# Nanobody design review: UPF0235 protein ENI85_08465

This site asks a binder to cover nonpolar side chains while satisfying the backbone polar groups and accommodating the charges around them. It spans a strand, neighboring helices and the C-terminal tail of UPF0235 protein ENI85_08465, from a Deltaproteobacteria bacterium. The binder is a 113-residue nanobody, numbered sequentially rather than by an antibody scheme. All structures and binding effects here are computed, and none has been tested experimentally.

Target sequence (possibly one domain of the protein): MTTSSRRILSTRLTVKVVPGASRDEIAGWLEESLKIRVVAPPEKGKANSAVEKLLAGALGLSRRAVRVVSGATSQRKTLEISGLSLDEIRSKLAV

Starting nanobody: QVQLQESGGGLVQAGGSLRLSCAASGNSDLRTQSGWYRQAPGKEREFVAAIFGGGVTMYADSVKGRFTISRDNAKNTVYLQMNSLKPEDTAVYYCASGAGKYWGQGTQVTVSS

Folding the sequences together gives this model.
């Protein structure tokens, strides 16, 4: 059977972020990327913090479990999500 | 066990509005993730709208700008406000929760031209 190291799970997810929107929203999936709109402006990490907060809330995770790890100044960002597999993330966001 | 009960369906003219309700009972752990699917005759069931923890929403492209999902946590109820209805919206609408684990029985929405 597989390893016990699966209990320390970290998943990378590519997101496309539109800042300055009228409301926070998950706009849908584009292949493997999740499109997200946030009210927060793009400057000074505000959109990054908003994306982290939005996804942590939607996934039922602590704020520390969702971190922007790449693309901090780009609309295309990579998040690291602790505690869920990609399948679990897709399931939680599918309803 | 979670039980979901839809209401608010019916017959309406094109351009009209309906508000669907979905009341949940049972296991309270599933109130953070709810949504709506629909199925027209001869078609596969399709996603309509969802509301997640923190109140964030997601919509199918075909209903954006016309439909609004909302939730009243105190009543354990999710709503779908459907405006500017089109004949293509005719379907049985299903409430779903728990990533498809729990489903209601469905409510018929019929939009006449």
């Amino acid at each position: 059977m597989t390893t016990s190291s699966r209990r320390i799970l970290s998943t990378r997810l590519t997101v496309k972020v539109v800042p300055g929107a009228s409301r926070d929203e998950i706009a849908g999936w584009l292949e493997e990327s999740l499109k997200i709109r946030v009210v927060a402006p793009p400057e000074k990490g505000k959109a990054n913090s908003a994306v982290e907060k939005l996804l942590a809330g939607a996934l039922g995770l602590s704020r520390r479990a969702v971190r922007v790890v790449s693309g901090a100044t780009s609309q295309r960002k990579t998040l690291e999500i602790s505690g869920l597999s990609l399948d679990e993330i897709r399931s939680k966001l599918a309803v | 066990q979670v039980q979901l009960q839809e209401s608010g369906g019916g017959l309406v003219q094109a351009g009209g509005s309906l508000r669907l309700s979905c009341a949940a009972s049972g296991n309270s752990d599933l109130r953070t993730q709810s949504g709506w699917y629909r199925q027209a005759p001869g078609k596969e069931r399709e996603f309509v709208a969802a509301i997640f923890g923190g109140g964030v929403t997601m919509y199918a492209d075909s209903v954006k700008g016309r439909f609004t999902i909302s939730r009243d946590n105190a009543k354990n109820t999710v709503y779908l406000q459907m405006n500017s209805l089109k004949p293509e919206d005719t379907a049985v609408y299903y409430c779903a929760s728990g990533a498809g684990k729990y489903w209601g029985q469905g409510t018929q929405v019929t939009v006449s031209s």

At the start, the binder's CDR2 supplies most of the contact. Its Phe52, Val56 and Met58 gather around target Ile26, and its Thr57 forms a backbone hydrogen bond with that residue. Binder Gln33 and Gly100 bond to the backbones of target Lys92 and Val95, respectively.

## S34E + Y59E

The predicted outcome of S34E + Y59E is a loss of binding to the target. In the starting design, CDR1 Ser34 grazes target Val95, and CDR2 Tyr59 grazes target Arg23 and Glu25. The candidate has no reliable pose. Acids near the nonpolar Val95 or the acidic Glu25 could be unfavorable, but their effects cannot be separated. The starting design remains the current lead.

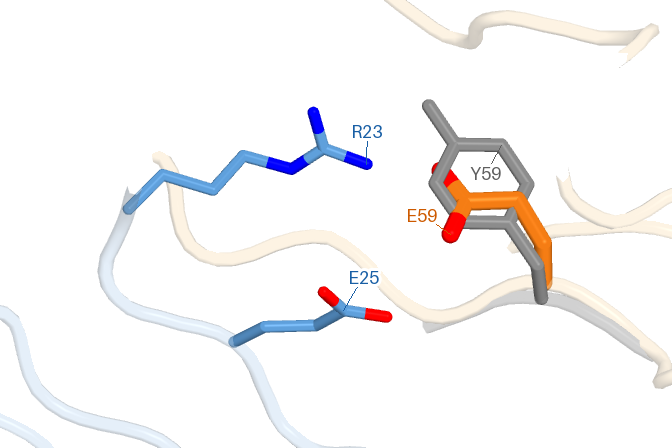
Y59E laid onto the earlier pose near target Arg23 and Glu25, with the old side chain gray, the new one orange and target residues blue. Each close-up shows one of several predicted models, with close polar atoms joined by dashes; the text goes by what most predictions agree on, which may be fewer bonds.

## T32L + T57A

In the T32L + T57A variant, the binder's modeled hold on the target is stronger. CDR1 position 32 has no persistent contact before or after, and Ala57 keeps the backbone bond that Thr57 makes with target Ile26. That bond evidently needs no threonine side chain, though the contacts do not explain the gain. Both changes enter the current lead.

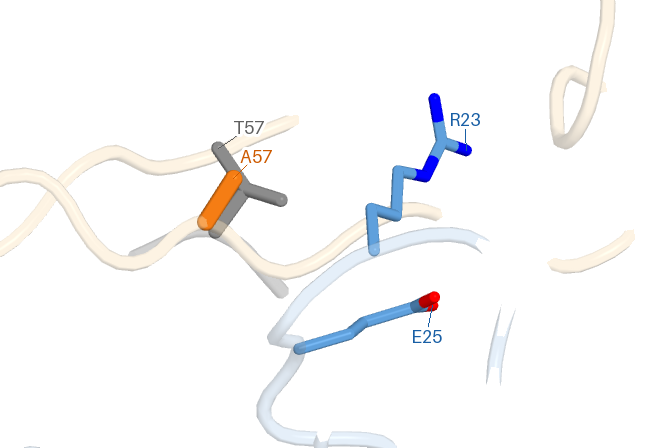
T57A beside target Arg23 and Glu25.

## F52M

The model suggests that F52M leaves affinity far lower than before. The binder's Phe52 rests against target Ile26, Ala58 and Leu93, bridging the strand and helices. With methionine, no dependable pose emerges. A flexible chain may be unable to replace the broad, rigid ring in this setting, and Phe52 stays.

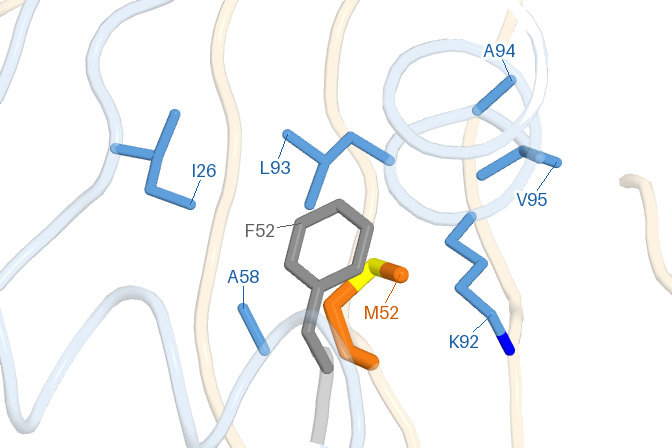
F52M among target Ile26, Ala58, Leu93 and Val95.

## G53L + G98N

G53L + G98N brings a predicted gain in binding. In CDR2, Leu53 preserves the glycine's backbone bond to target Ala58 and adds nonpolar contact with it, while binder Phe52 loses its own contact there. CDR3 position 98 makes no lasting contact as either residue. Leucine's cover over the helix is a plausible cause, although it is not tested alone. Both changes are carried forward.

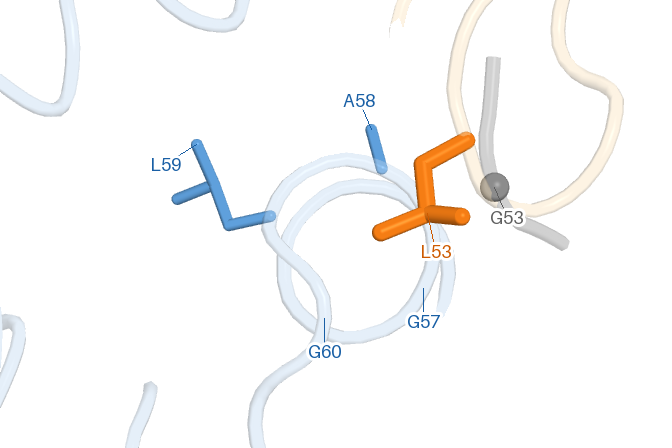
G53L beside target Gly57, Ala58, Leu59 and Gly60.

## L32N + A99S

With L32N + A99S, the binder's computed hold is essentially unchanged. Position 32 still has no stable target contact. In CDR3, the more polar Ser99 gives up the contact Ala99 makes with target Ala94, and a salt bridge between binder Lys64 and target Glu25 also disappears. Neither interaction appears essential, and the current lead is retained.

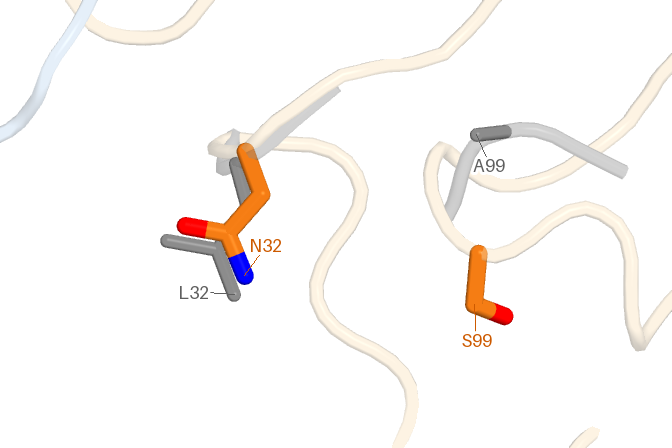
A99S and L32N, with the old binder laid onto the new pose and no target residue close enough to draw.

## L53R + V56I

The model puts affinity after L53R + V56I far below that of the current lead. Arg53 still lies against target Ala58 but loses the backbone bond to it. In CDR2, Ile56 keeps the valine's contacts with target Glu25, Ile26 and Leu54 and also reaches Asp24. Either the long, charged arginine or the extra bulk at 56 could disturb the loop's fit. Neither is kept.

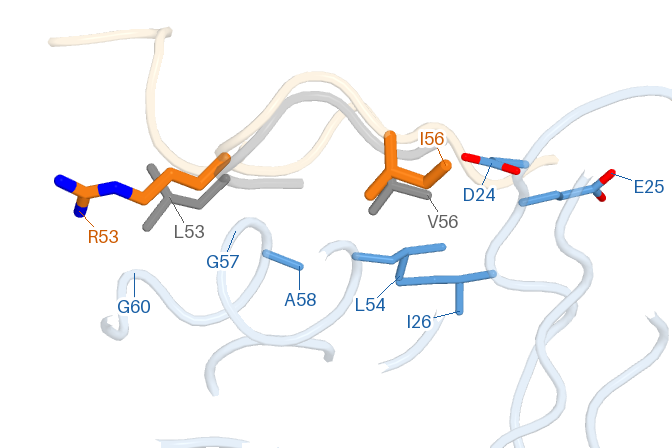
V56I and L53R near target Asp24, Glu25, Ile26, Leu54 and Ala58.

## L32T + Y59W

The expected result of L32T + Y59W is a loss of binding. The restored Thr32 brushes target Lys92, where leucine has no regular contact. Trp59 lies against target Arg23 and Glu25, whereas tyrosine only skims Arg23. The added contact does not explain the loss, which may come from the larger ring or from undoing the earlier change at 32. The current lead stands.

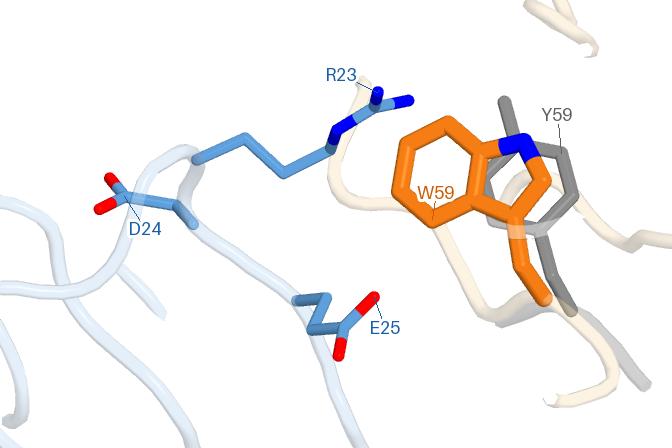
Y59W beside target Arg23, Asp24 and Glu25.

## F52M with Leu53 and Asn98 in place

In this F52M variant, the binder's predicted hold is much weaker. Its Phe52 now contacts target Ile26, Leu93 and Val95, and methionine again leaves the pose unresolved. Having Leu53 next door apparently does not compensate for removing the ring, so the change is dropped.

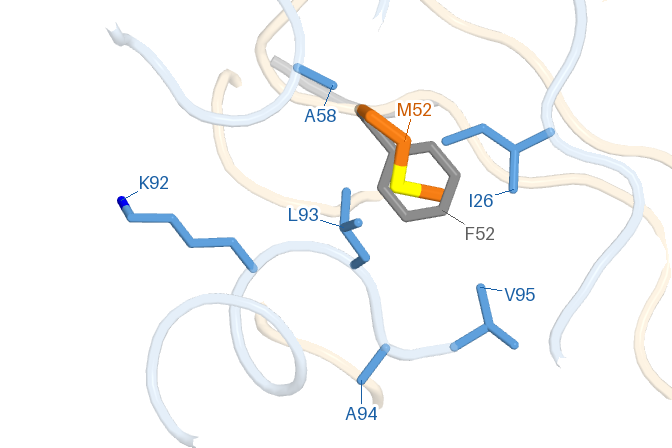
F52M laid onto the earlier pose among target Ile26, Ala58, Leu93 and Val95.

## L53Y + G54M

The model suggests that L53Y + G54M leaves affinity far lower. The binder's Leu53 bonds to and covers target Ala58, while its Gly54 sits lightly against target Gly57. The candidate cannot be placed with confidence. Two larger side chains may crowd this close approach to the helix, or the CDR2 turn may need glycine's flexibility. Both changes are set aside.

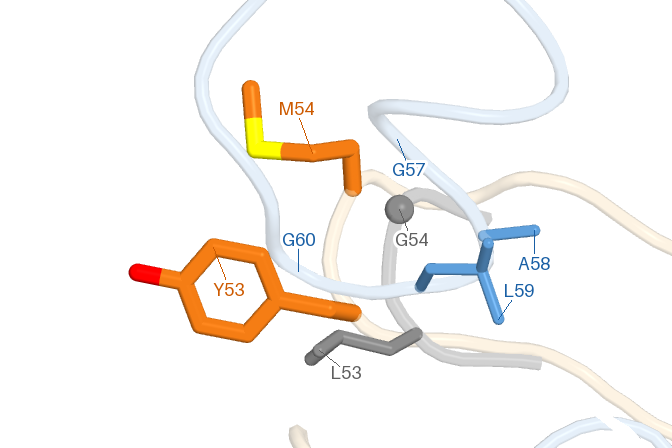
L53Y and G54M beside target Gly57, Ala58, Leu59 and Gly60.

## V56T

The predicted outcome of V56T is a large loss of binding. Binder Thr56 touches the same target residues as valine: Glu25, Ile26 and Leu54. The two side chains are similar in shape, but threonine replaces a methyl with a hydroxyl. The likely cost is burying that polar group against Ile26 and Leu54 without a hydrogen-bond partner. Val56 stays.

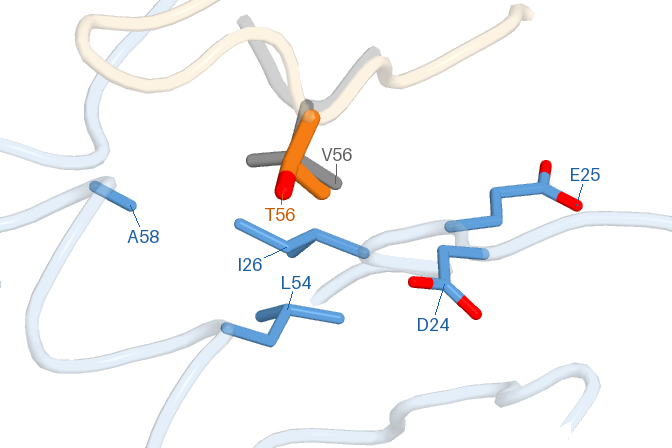
V56T among target Glu25, Ile26, Leu54 and Ala58.

## Q33A + F52Y

In the Q33A + F52Y variant, the modeled hold is weaker. CDR1 Ala33 trades glutamine's hydrogen bond to the target Ala94 backbone for contact with Val95. Tyr52 keeps target Ile26 and Leu93, exchanges Val95 for Ala58, and bonds to the Leu93 backbone. Binder Ala50 gains contact with target Val95 as binder Met58 loses it, and binder Leu53 reaches target Gly57. The new hydrogen bond may not repay this rearrangement, but neither change can be singled out. The current lead is kept.

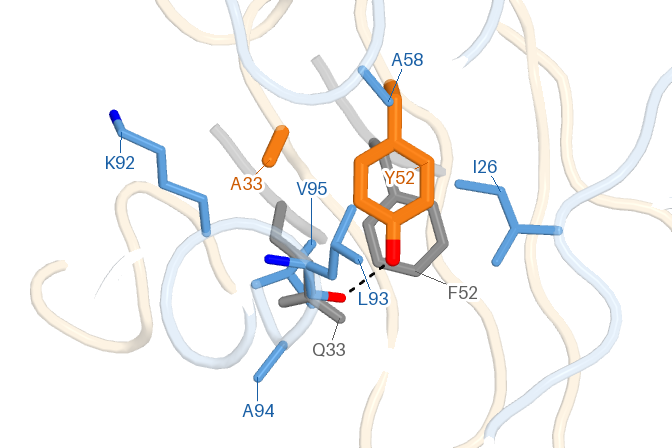
F52Y and Q33A near target Ile26, Ala58, Leu93, Ala94 and Val95.

## G54P + A57V

The model suggests much lower affinity for G54P + A57V. In the current lead, Gly54 skims target Gly57 and Ala57 bonds to the target Ile26 backbone. The candidate yields no trustworthy pose. Valine resembles the threonine already tolerated at 57, so proline's constraint on the turn is the likelier cause, though that is unproven. Neither change is adopted.

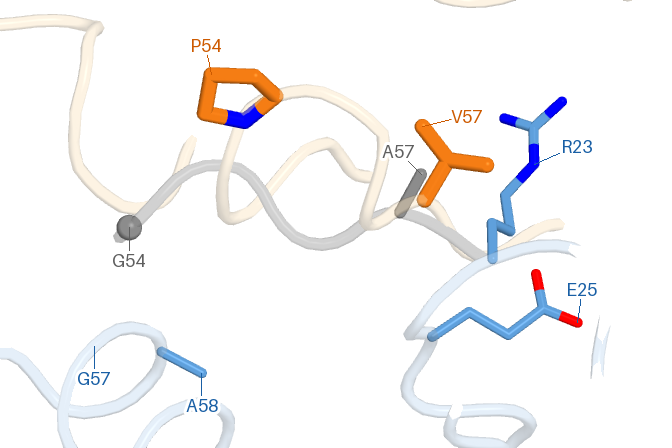
A57V and G54P near target Arg23, Glu25, Gly57 and Ala58.

## Y59I

Y59I gives a predicted gain in binding. Where tyrosine only grazes target Arg23, binder Ile59 lies against Glu25, pairs its backbone with that of Ile26, and uses its backbone to hydrogen-bond with Arg37. The smaller, strand-favoring side chain probably lets CDR2 settle closer to the target strand.

The rest of the interface shifts too. Binder Gln33 and Tyr37 gain bonds to the backbones of target Ser91 and Val95, respectively, and binder Ala50 replaces Met58 against Val95. Binder Leu53 loses its bond to target Ala58, and binder Val56 leaves target Glu25. This candidate becomes the current lead.

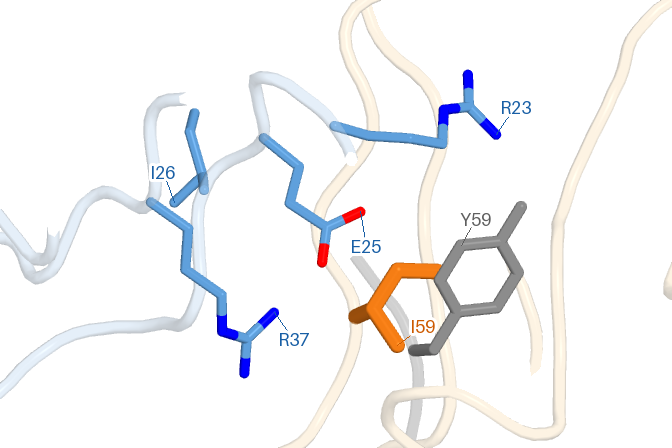
Y59I beside target Arg23, Glu25, Ile26 and Arg37.

## S34P + I59F

With S34P + I59F, the binder's computed hold is far weaker. Its Ser34 lightly touches target Val95 and its Ile59 engages Glu25, Ile26 and Arg37, but the candidate has no credible pose. Proline removes a backbone hydrogen-bond donor and may distort the nanobody, while a ring at 59 may obstruct the strand pairing. Both are discarded.

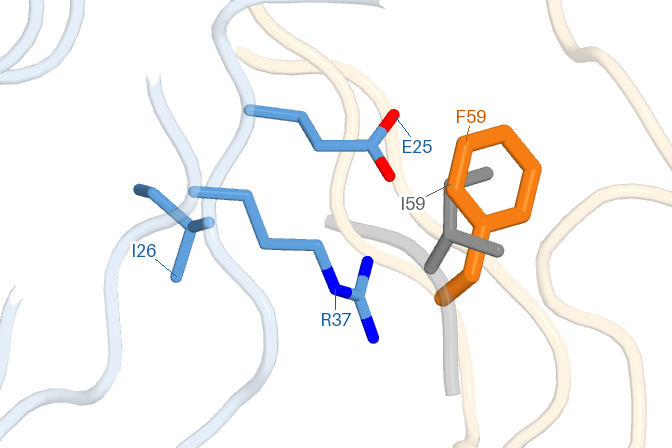
I59F laid onto the earlier pose near target Glu25, Ile26 and Arg37.

## Q33P + F52M

The model suggests that Q33P + F52M leaves affinity higher than before. Pro33 gives up glutamine's bonds to the backbones of target Ser91 and Ala94 and only brushes Lys92, Ala94 and Val95. Met52 contacts target Ala58 and Leu93, whereas phenylalanine spans Ile26, Leu93, Ala94 and Val95.

The contacts alone do not explain the gain. Unlike the earlier methionine candidates, this one has both Pro33 and Ile59. Proline may reshape the space beside Met52, or the added strand pairing may make the ring dispensable. Both changes join the current lead.

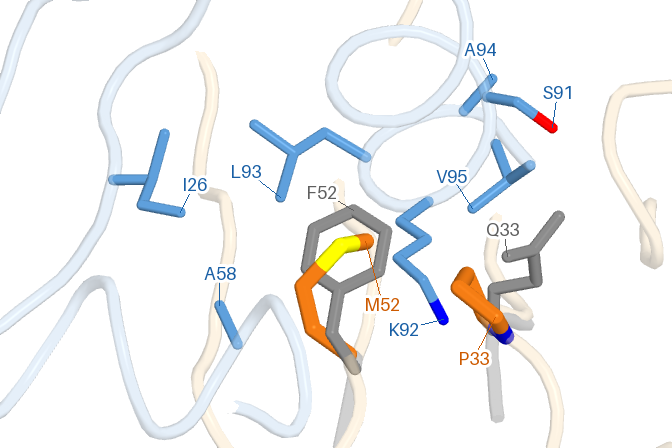
F52M and Q33P near target Ile26, Ala58, Ser91, Lys92, Leu93, Ala94 and Val95.

## D29L + G100I

The expected outcome of D29L + G100I is a large loss of binding. CDR1 position 29 has no consistent contact either way. In CDR3, Ile100 loses the backbone bond that Gly100 makes with target Val95. A branched side chain plausibly prevents that approach to the tail, although an indirect effect of D29L is possible. The current lead is retained.

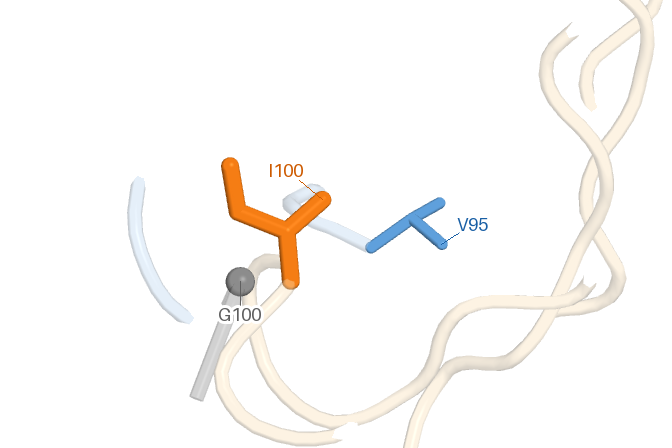
G100I beside target Val95.

## S97T

In the S97T variant, the predicted hold is about the same. This CDR3 position makes only glancing contact with target Val95 as either serine or threonine. The extra methyl seems to be tolerated without adding anything, and Ser97 stays.

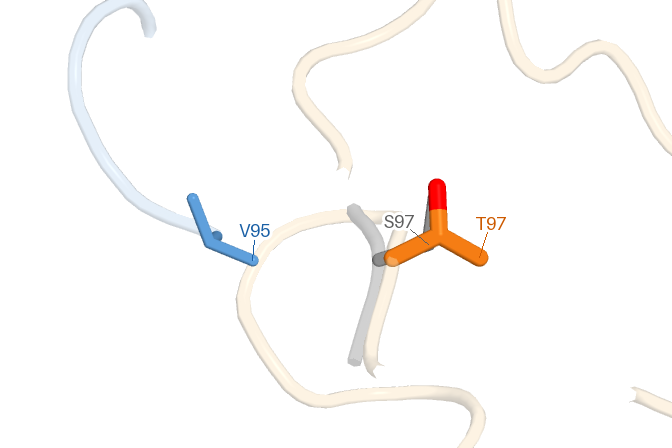
S97T beside target Val95.

## The resulting design

The best design overall carries T32L + Q33P + F52M + G53L + T57A + Y59I + G98N. It is predicted to bind far better than the start, with a confidently modeled interface.

Final nanobody: QVQLQESGGGLVQAGGSLRLSCAASGNSDLRLPSGWYRQAPGKEREFVAAIMLGGVAMIADSVKGRFTISRDNAKNTVYLQMNSLKPEDTAVYYCASNAGKYWGQGTQVTVSS

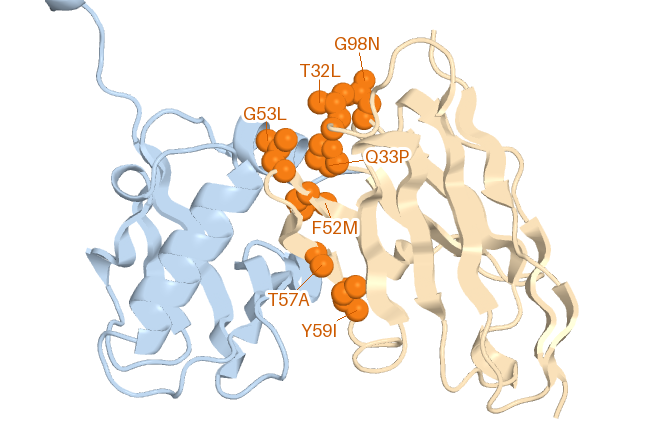
The whole final complex, with the target pale blue, the binder pale orange and side chains that differ from the start as orange spheres.

## What the predictions favor

The predictions favor backbone pairing between CDR2 and the target strand. Binder Ala57 and Ile59 both bond to target Ile26, with binder Met58 lying against Ile26 and Gly28. Alanine suffices at 57, and isoleucine is preferred over tyrosine at 59. The other aromatics and glutamate at 59 fare worse, though always alongside a second change. Nearby, framework Asp61 forms salt bridges with target Lys35 and Arg37, while binder Lys64 remains close to the like-charged Arg37.

The adjoining patch calls for nonpolar side chains. Binder Val56 covers target Ile26, Leu54, Gly57 and Ala58, and even threonine is costly there. Position 52 needs a hydrophobe against target Ala58 and Leu93, with methionine favored only in the design that also has Pro33 and Ile59. At the tail, binder Tyr37, Phe47 and Ala50 surround target Val95, while binder Gly100 bonds to its backbone.

The models argue against polarity at 56 and against removing the ring at 52 without supporting changes. On the weaker evidence of paired changes, they also discourage replacing Gly54, Gly100 or Ser34, or putting arginine or tyrosine at 53.